Target, a TetR family transcriptional regulator from Enterobacterales: MVRRTKEAALETREQILDAAEWCFRTQGISGTTLEMIANRAHCTRGAIYWHFREQTDILQAVLKRGQWDLLDHLEALTHSSTEVIASLRTCLVSGLLEIQANTSKRHSLEILSCRCEFSQDQARFLTLQCEELTRMMALLRTLLEHAQASGELREGLCLNSAAALMGYTLVGALRVHLIQPGVSDIERDVMAALDIVFSAITR

Starting nanobody (VHH): QVQLQESGGGLVQAGGSLRLSCVASGRDFEFDVVVWFRQAPGKERKFVAAIGADVSFDAESVKGRFTISRDNAKNTVHLQMNSLKPEDTAVYYCHSYDFKTKEGYWGKGTQVTVSS

The predicted pose of the binder on its target:
């Protein structure tokens, strides 16, 4: 019983997170209640309170469970000095394949980027989204500066515009895929769009 | 016809080593991004490691223990797995993305079993 009780508690927490993930994806963050999560998880609100103080704790746990490491990998590349475009391409492709292969990461990214609403309850998560976008754009700009210094870029490029094109294409194509996964494909659509950007900016 | 074939799996004791190979036929994948994934029973596929031209990335759970490498003369990508743990038990799949055709290819997988 003690072993089963501890194991059952861990299963219940994961069941709550799975239910919450589904609710956040289908009803949005502001449209989700603890009652909806409890009903989906086949548990009581009391069981939820045993694991979590409030809905924002559940949301944070869902997002942490599916954290995507792309920005950390991009940052690591800024310390490298050669074959920058090939390295950046590899980093983006492997990161997108990770999203394709891992449902929790894909769902967490969908919730953060597509299911947040402007409201006082959601202000913290909007700030997080803006901070992640700002960090991504800065890393892309830095990598393109390195690529220019090593002679890998087409002459006459505006680096701000090239970084914007790459970042907007990644975010926009990925957003379409996250909203419509049955219509959009990571390899056929998202990666292909990025390949066009790489062709437009490289020597 | 493009085919990926994984090999090198098997049964090994904890702390041991295995070397997986992914061999492409039907095309050269010298410029592809090649990714190893693994899938434990009842779990989702998880990223293990990726390699492009000169850059590789590892999942945190295998950092320092697994090394991905490429032998273009043999059209092969390897995954050297050291210090194996029971939680590394899974089917290991390779995936190759072809930039020219914009298409990805999966191998059929190779079983790795790590006993305690």

The site is mostly helical, with one stretch of the target running from E83 to S104, another from E187 to D195, and H73 and L77 at one side. In the starting design, the binder's V33, V35 and F37 cover target T90, V93 and L97, while framework residues E44 and F47 reach target T103 and E98. CDR2 lies near target H73, S87 and T90, and CDR3 meets R89, V93 and the E187 to D195 stretch. Numbering is sequential along each chain and follows no antibody scheme.

All structures are computed, and each effect comes from comparing predicted interfaces rather than from measurement. Every variant is built on and judged against the template, the best design up to that point.

Y97F is predicted to be harmless. In CDR3, the tyrosine lies against target V93, E187 and M191 and hydrogen bonds to D195 and the backbone of E187. Phenylalanine loses both bonds and the V93 contact but keeps its ring against E187 and M191, which suggests that the ring matters more than the hydroxyl. With nothing gained, the template keeps Y97.

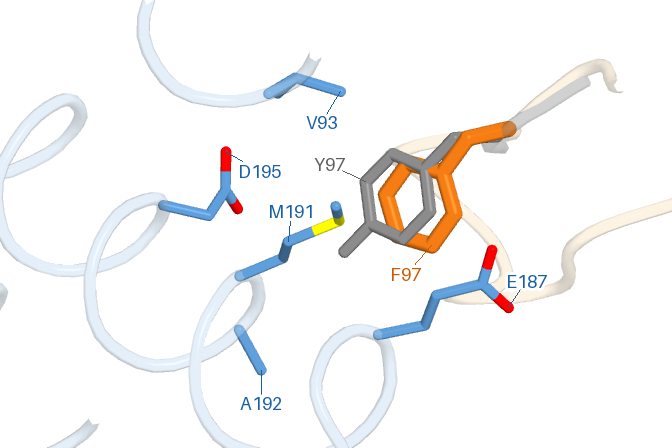
Y97F beside target V93, E187, M191 and D195, with the old side chain in gray, the new one in orange and target residues in blue. Only one of the repeated predictions is pictured each time, with dashes for its possible hydrogen bonds; the discussion ignores those that don't recur across predictions.

F57W + Y97A ranks far lower. The template's F57, in CDR2, nestles among target H73, L77, T90 and C91, whereas the variant cannot be placed reliably on the target at all. Tryptophan may be too large for that space, and alanine removes the ring that covers target M191. Either could be responsible, and neither is kept.

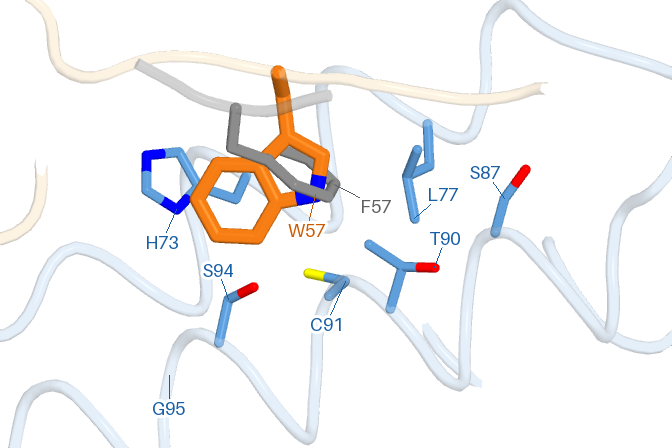
F57W among target H73, L77, T90, C91 and S94.

For V33F + A53N, the predicted effect is strongly negative. Phenylalanine at CDR1 position 33 touches the same target residues as valine, T90 and V93, and asparagine in CDR2 gives up alanine's faint contact with T90. Elsewhere, binder Y97 loses target V93, and binder K102 no longer rests against D195. Extra bulk at 33 might displace CDR3, though the two changes cannot be separated. Both are dropped.

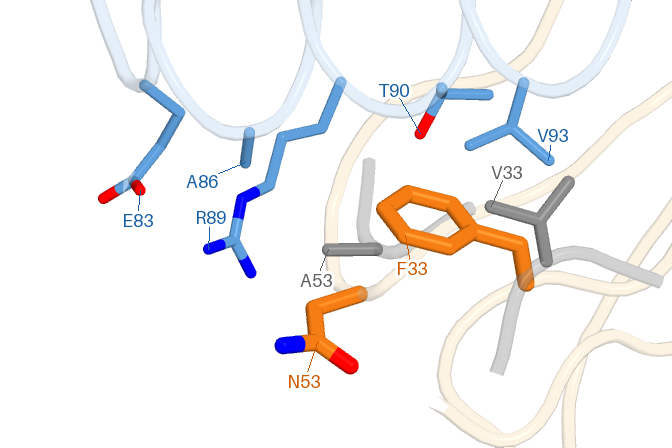
V33F and A53N near target E83, A86, R89, T90 and V93.

V35P + F57Y is predicted to diminish binding. Proline still touches target L97, as valine does in CDR1, but it lacks a backbone NH and may disturb the strand. Tyrosine at 57 trades target L77 for S94 and hydrogen bonds to the backbone of C91. Binder R45 gains target A101, while the same two CDR3 contacts as in the previous variant are lost. The new hydrogen bond does not make up for the pair's costs, and the template stands.

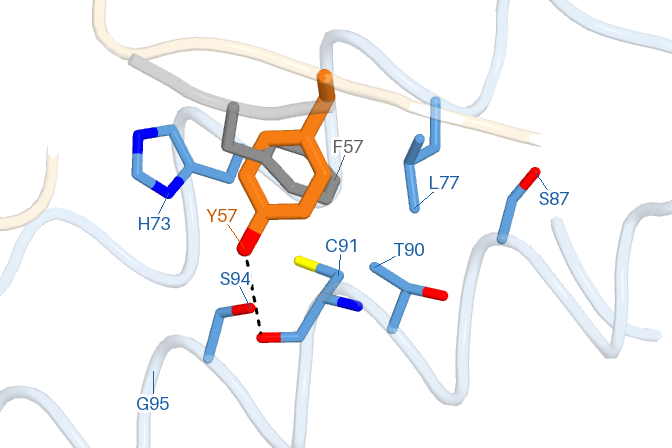
F57Y with target H73, L77, C91 and S94.

I51Q leaves the ranking about where it is. Both isoleucine and glutamine at this CDR2 position only graze target T90, so the side chain probably has little direct role in the interface. Binder K102 loses its close fit against D195 with no evident penalty. The template retains I51.

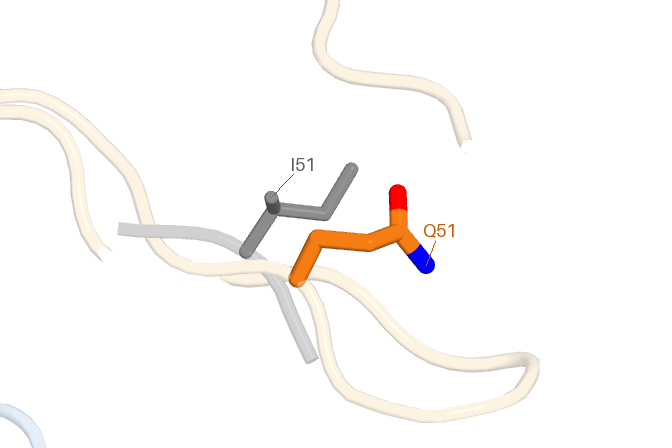
I51Q, with no target residue close enough to be drawn.

V55L + F99I is predicted to be harmful. In CDR2, leucine keeps valine's contact with target S87 and extends to L77. In CDR3, phenylalanine spans target R89 and V93, but isoleucine reaches only R89. The loss of that nonpolar contact or a poor fit of the longer leucine could account for the result, and neither change carries forward.

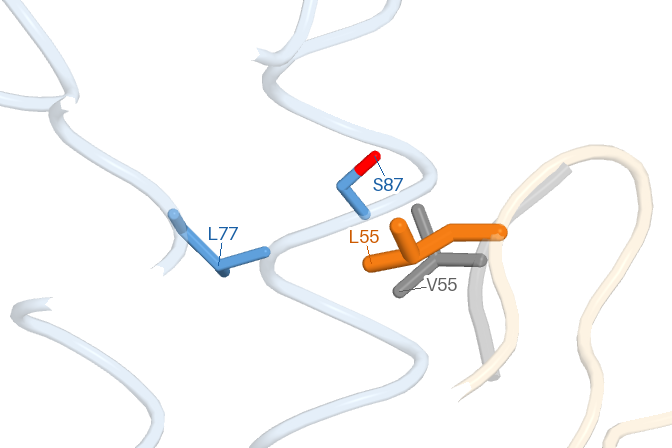
V55L next to target L77 and S87.

G52Y ranks higher. Glycine in CDR2 hardly reaches target T90, whereas tyrosine lies across A86, R89 and T90. Other contacts appear as well: binder V55 gains target E83 and A86, and binder F47 gains S94. The ring seems to fill vacant space over the helix, where a small alanine, a threonine methyl group and the aliphatic part of an arginine offer a surface suited to a flat side chain. As this is a single change, the credit is its own, and Y52 joins the template.

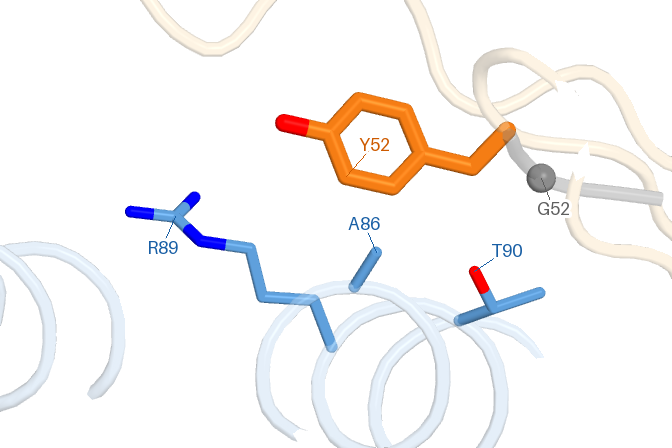
G52Y against target A86, R89 and T90.

V55H + F99L is predicted to diminish binding sharply. In the new template, V55 touches target E83, A86 and S87; histidine hydrogen bonds to S87 but lets go of the other two. F99 now lies against target V93 and D195, and leucine exchanges these for R89. A larger, polar ring may suit position 55 less well than compact valine, although this variant alone cannot assign the blame. The pair is set aside.

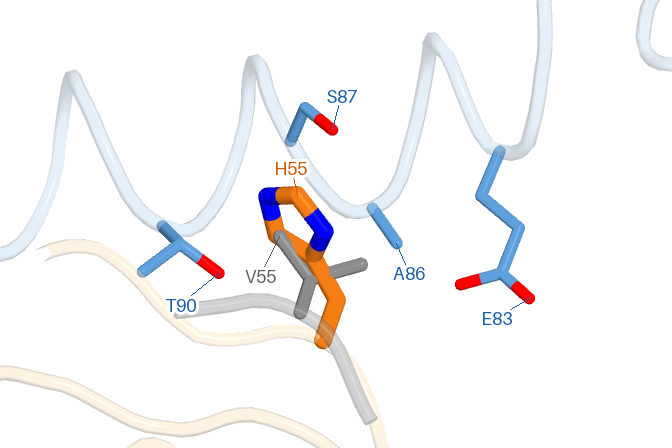
V55H beside target E83, A86, S87 and T90.

F57W + Y97L ranks far lower, and the model finds no dependable placement for it. The template has F57 against target H73 and T90, and Y97 against E187 and M191. Leucine preserves more nonpolar bulk at 97 than alanine, yet the outcome is similar. Tryptophan at 57 is common to both variants, but so is the loss of the aromatic ring at 97, so the cause stays open and the template is unchanged.

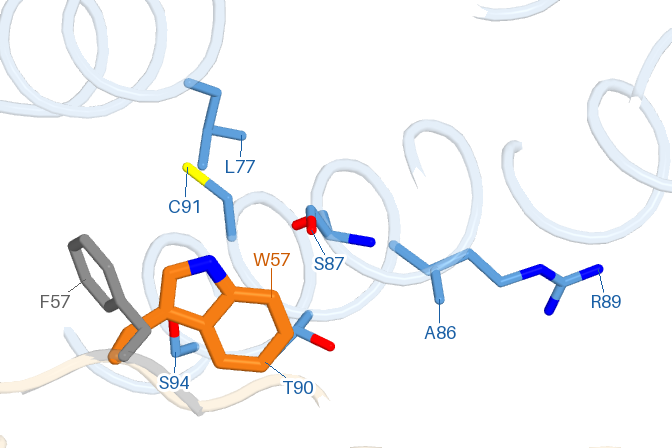
F57W near target L77, T90, C91 and S94, with the variant laid onto the earlier design's pose.

The predicted effect of A50L + I51L is strongly negative, with no well-defined complex. In CDR2, A50 just brushes target T90 and S94, and I51 brushes T90. Since position 51 accepts glutamine in the starting design, leucine at 50 is the likelier problem: a light contact there may mean that alanine already fills the little room available. Neither change is adopted.

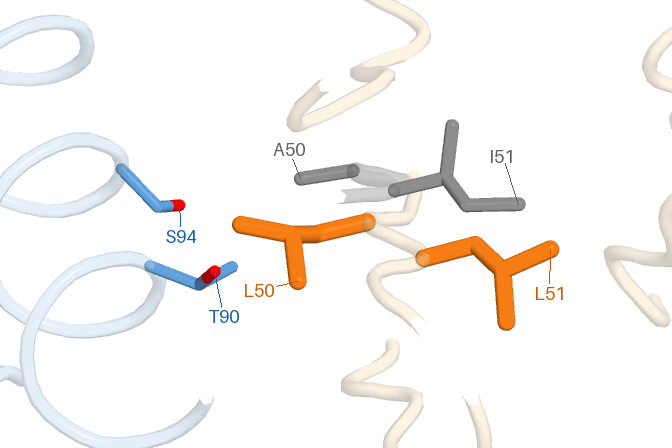
A50L and I51L near target T90 and S94.

G104R is predicted to be very harmful, leaving the binder without a settled position. This CDR3 glycine has only a marginal contact with target E187. Arginine might be expected to pair with that acid, but no such arrangement emerges with any confidence. The position may have no room for a long side chain, or the loop may depend on the backbone freedom of glycine. G104 stays.

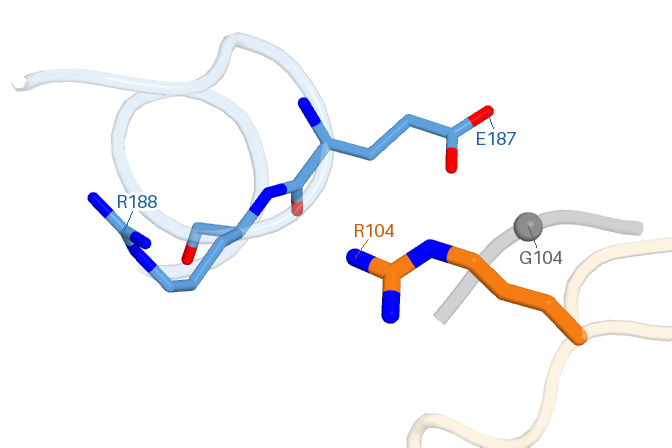
G104R by target E187 and R188.

D54R + F99L is predicted to boost binding. The CDR2 aspartate has no consistent target contact in the template, and in the starting design it sits near the like charge of target E83. Arginine forms a salt bridge with that glutamate. Leucine at 99 again swaps target V93 and D195 for R89, and binder V55 loses S87. The salt bridge is the most plausible source of the gain, though neither change is tested alone. Because L99 is acceptable here, suspicion for the earlier V55H + F99L result shifts toward histidine. Both R54 and L99 enter the template.

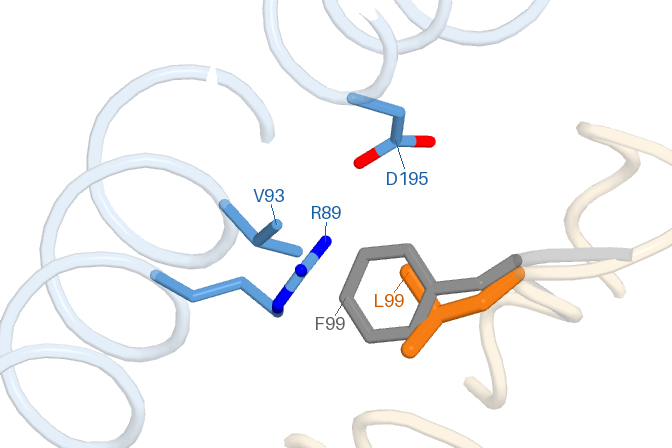
F99L among target R89, V93 and D195.

I51A + G104Q ranks far lower and gives no trustworthy pose. The original residues only skim the target, I51 at T90 and G104 at E187. Glutamine is uncharged, so the result fits the idea that losing glycine, rather than adding a charge, is the trouble at 104. Alanine at 51 could also weaken the nanobody's own packing, however. Both are discarded.

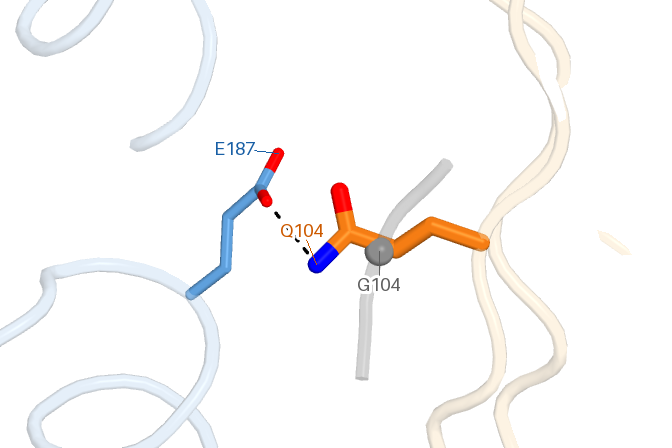
G104Q next to target E187.

V33I is predicted to be harmless. Valine touches target T90 and V93, and isoleucine keeps V93 while exchanging T90 for R89. One additional carbon on a similarly branched side chain appears to shift the contact without improving it, so the template keeps V33.

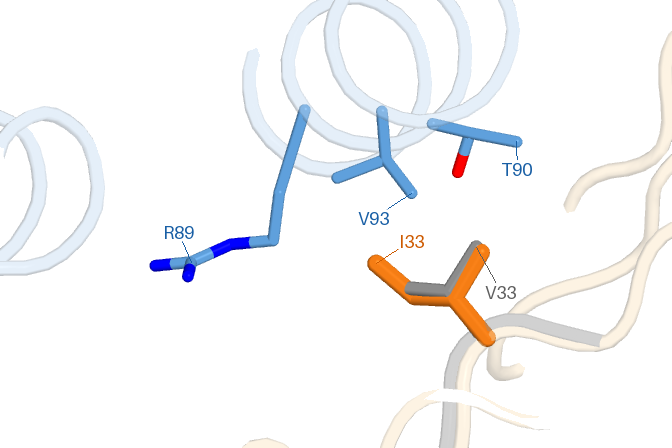
V33I with target R89, T90 and V93.

A50I + Y52F is predicted to be very harmful, and no reliable complex forms in the model. Alanine's slight contacts with target T90 and S94 give way to a bulky branched residue, while the ring covering A86, R89 and T90 loses its hydroxyl. Y52 shows no hydrogen bond to the target in the template, and the other variant that enlarges position 50 fares as badly. Crowding at 50 is therefore the simpler explanation, though unproven. The template keeps A50 and Y52.

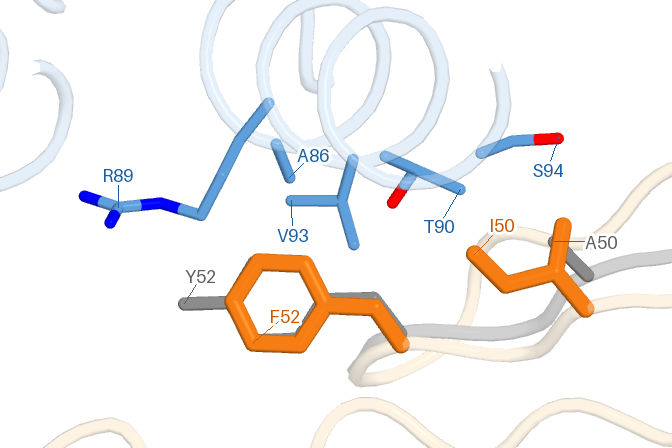
A50I and Y52F near target A86, R89, T90 and S94.

H95V has little predicted effect. The CDR3 histidine rests on target L97 and hydrogen bonds to E187; valine loses the bond and scarcely meets L97. Meanwhile, binder F47 gains a backbone hydrogen bond to target E98, and binder R54 settles against E83. Either these gains offset the losses or the histidine contributes little. H95 is retained.

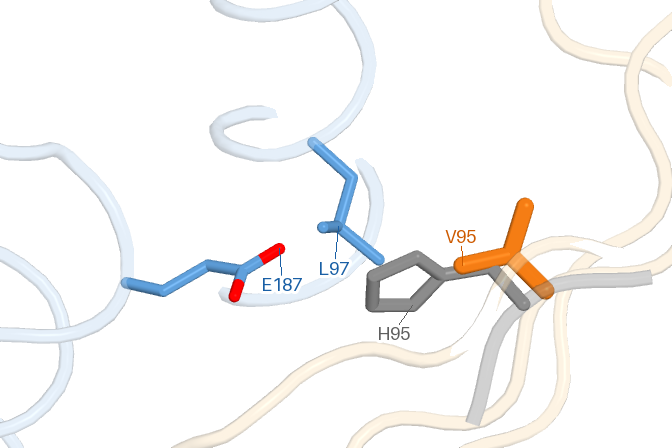
H95V beside target L97 and E187.

V55S + F57T ranks far lower. Serine keeps target A86 and gains S87, with a hydrogen bond, but loses E83. Threonine barely reaches target T90, where phenylalanine covers H73, T90 and C91. Removing the ring probably leaves that patch bare, and once again a hydrogen bond to S87 fails to rescue a variant. Neither change is kept.

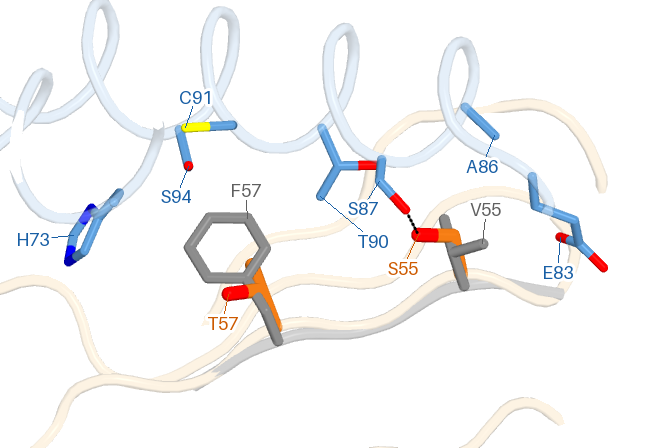
V55S and F57T near target H73, E83, A86, S87, T90 and C91.

The best design overall carries G52Y + D54R + F99L. It ranks far higher than the starting nanobody, and its interface is predicted with confidence.

Final design: QVQLQESGGGLVQAGGSLRLSCVASGRDFEFDVVVWFRQAPGKERKFVAAIYARVSFDAESVKGRFTISRDNAKNTVHLQMNSLKPEDTAVYYCHSYDLKTKEGYWGKGTQVTVSS

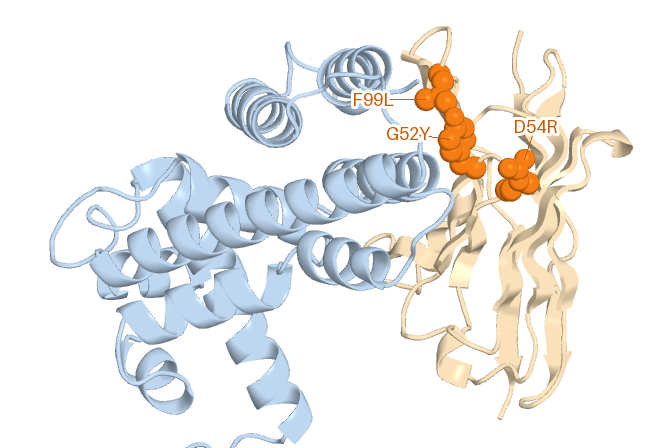
The whole final complex, with the target in pale blue, the binder in pale orange and the side chains that differ from the start as orange spheres.

Against this target, the predictions favor a binder that covers the helix from A86 to A101 with nonpolar and aromatic side chains. The best-supported addition is tyrosine at binder position 52, over target A86, R89 and T90. Around it, they favor phenylalanine at 57 against H73, T90 and C91, valine at 55, and valine or isoleucine at 33 on V93. Arginine at 54 offers a positive partner for target E83, and leucine at 99 rests on R89, though their benefit is established only as a pair.

On the other side of the site, an aromatic ring at binder position 97 covers target E187 and M191, and binder K102 forms a salt bridge with D195. The hydrogen bonds from binder Y97 and H95 each appear dispensable. Binder V35, F37, E44, R45, F47 and W106 cover the target from S94 to T103, but their individual contributions remain untested.

The clearest thing to avoid is replacing the binder's G104, especially with arginine. With less certainty, since the changes come in pairs, the predictions also disfavor enlarging A50, placing a bulky ring at 33, and giving up V55 or F57, even for residues that add a hydrogen bond.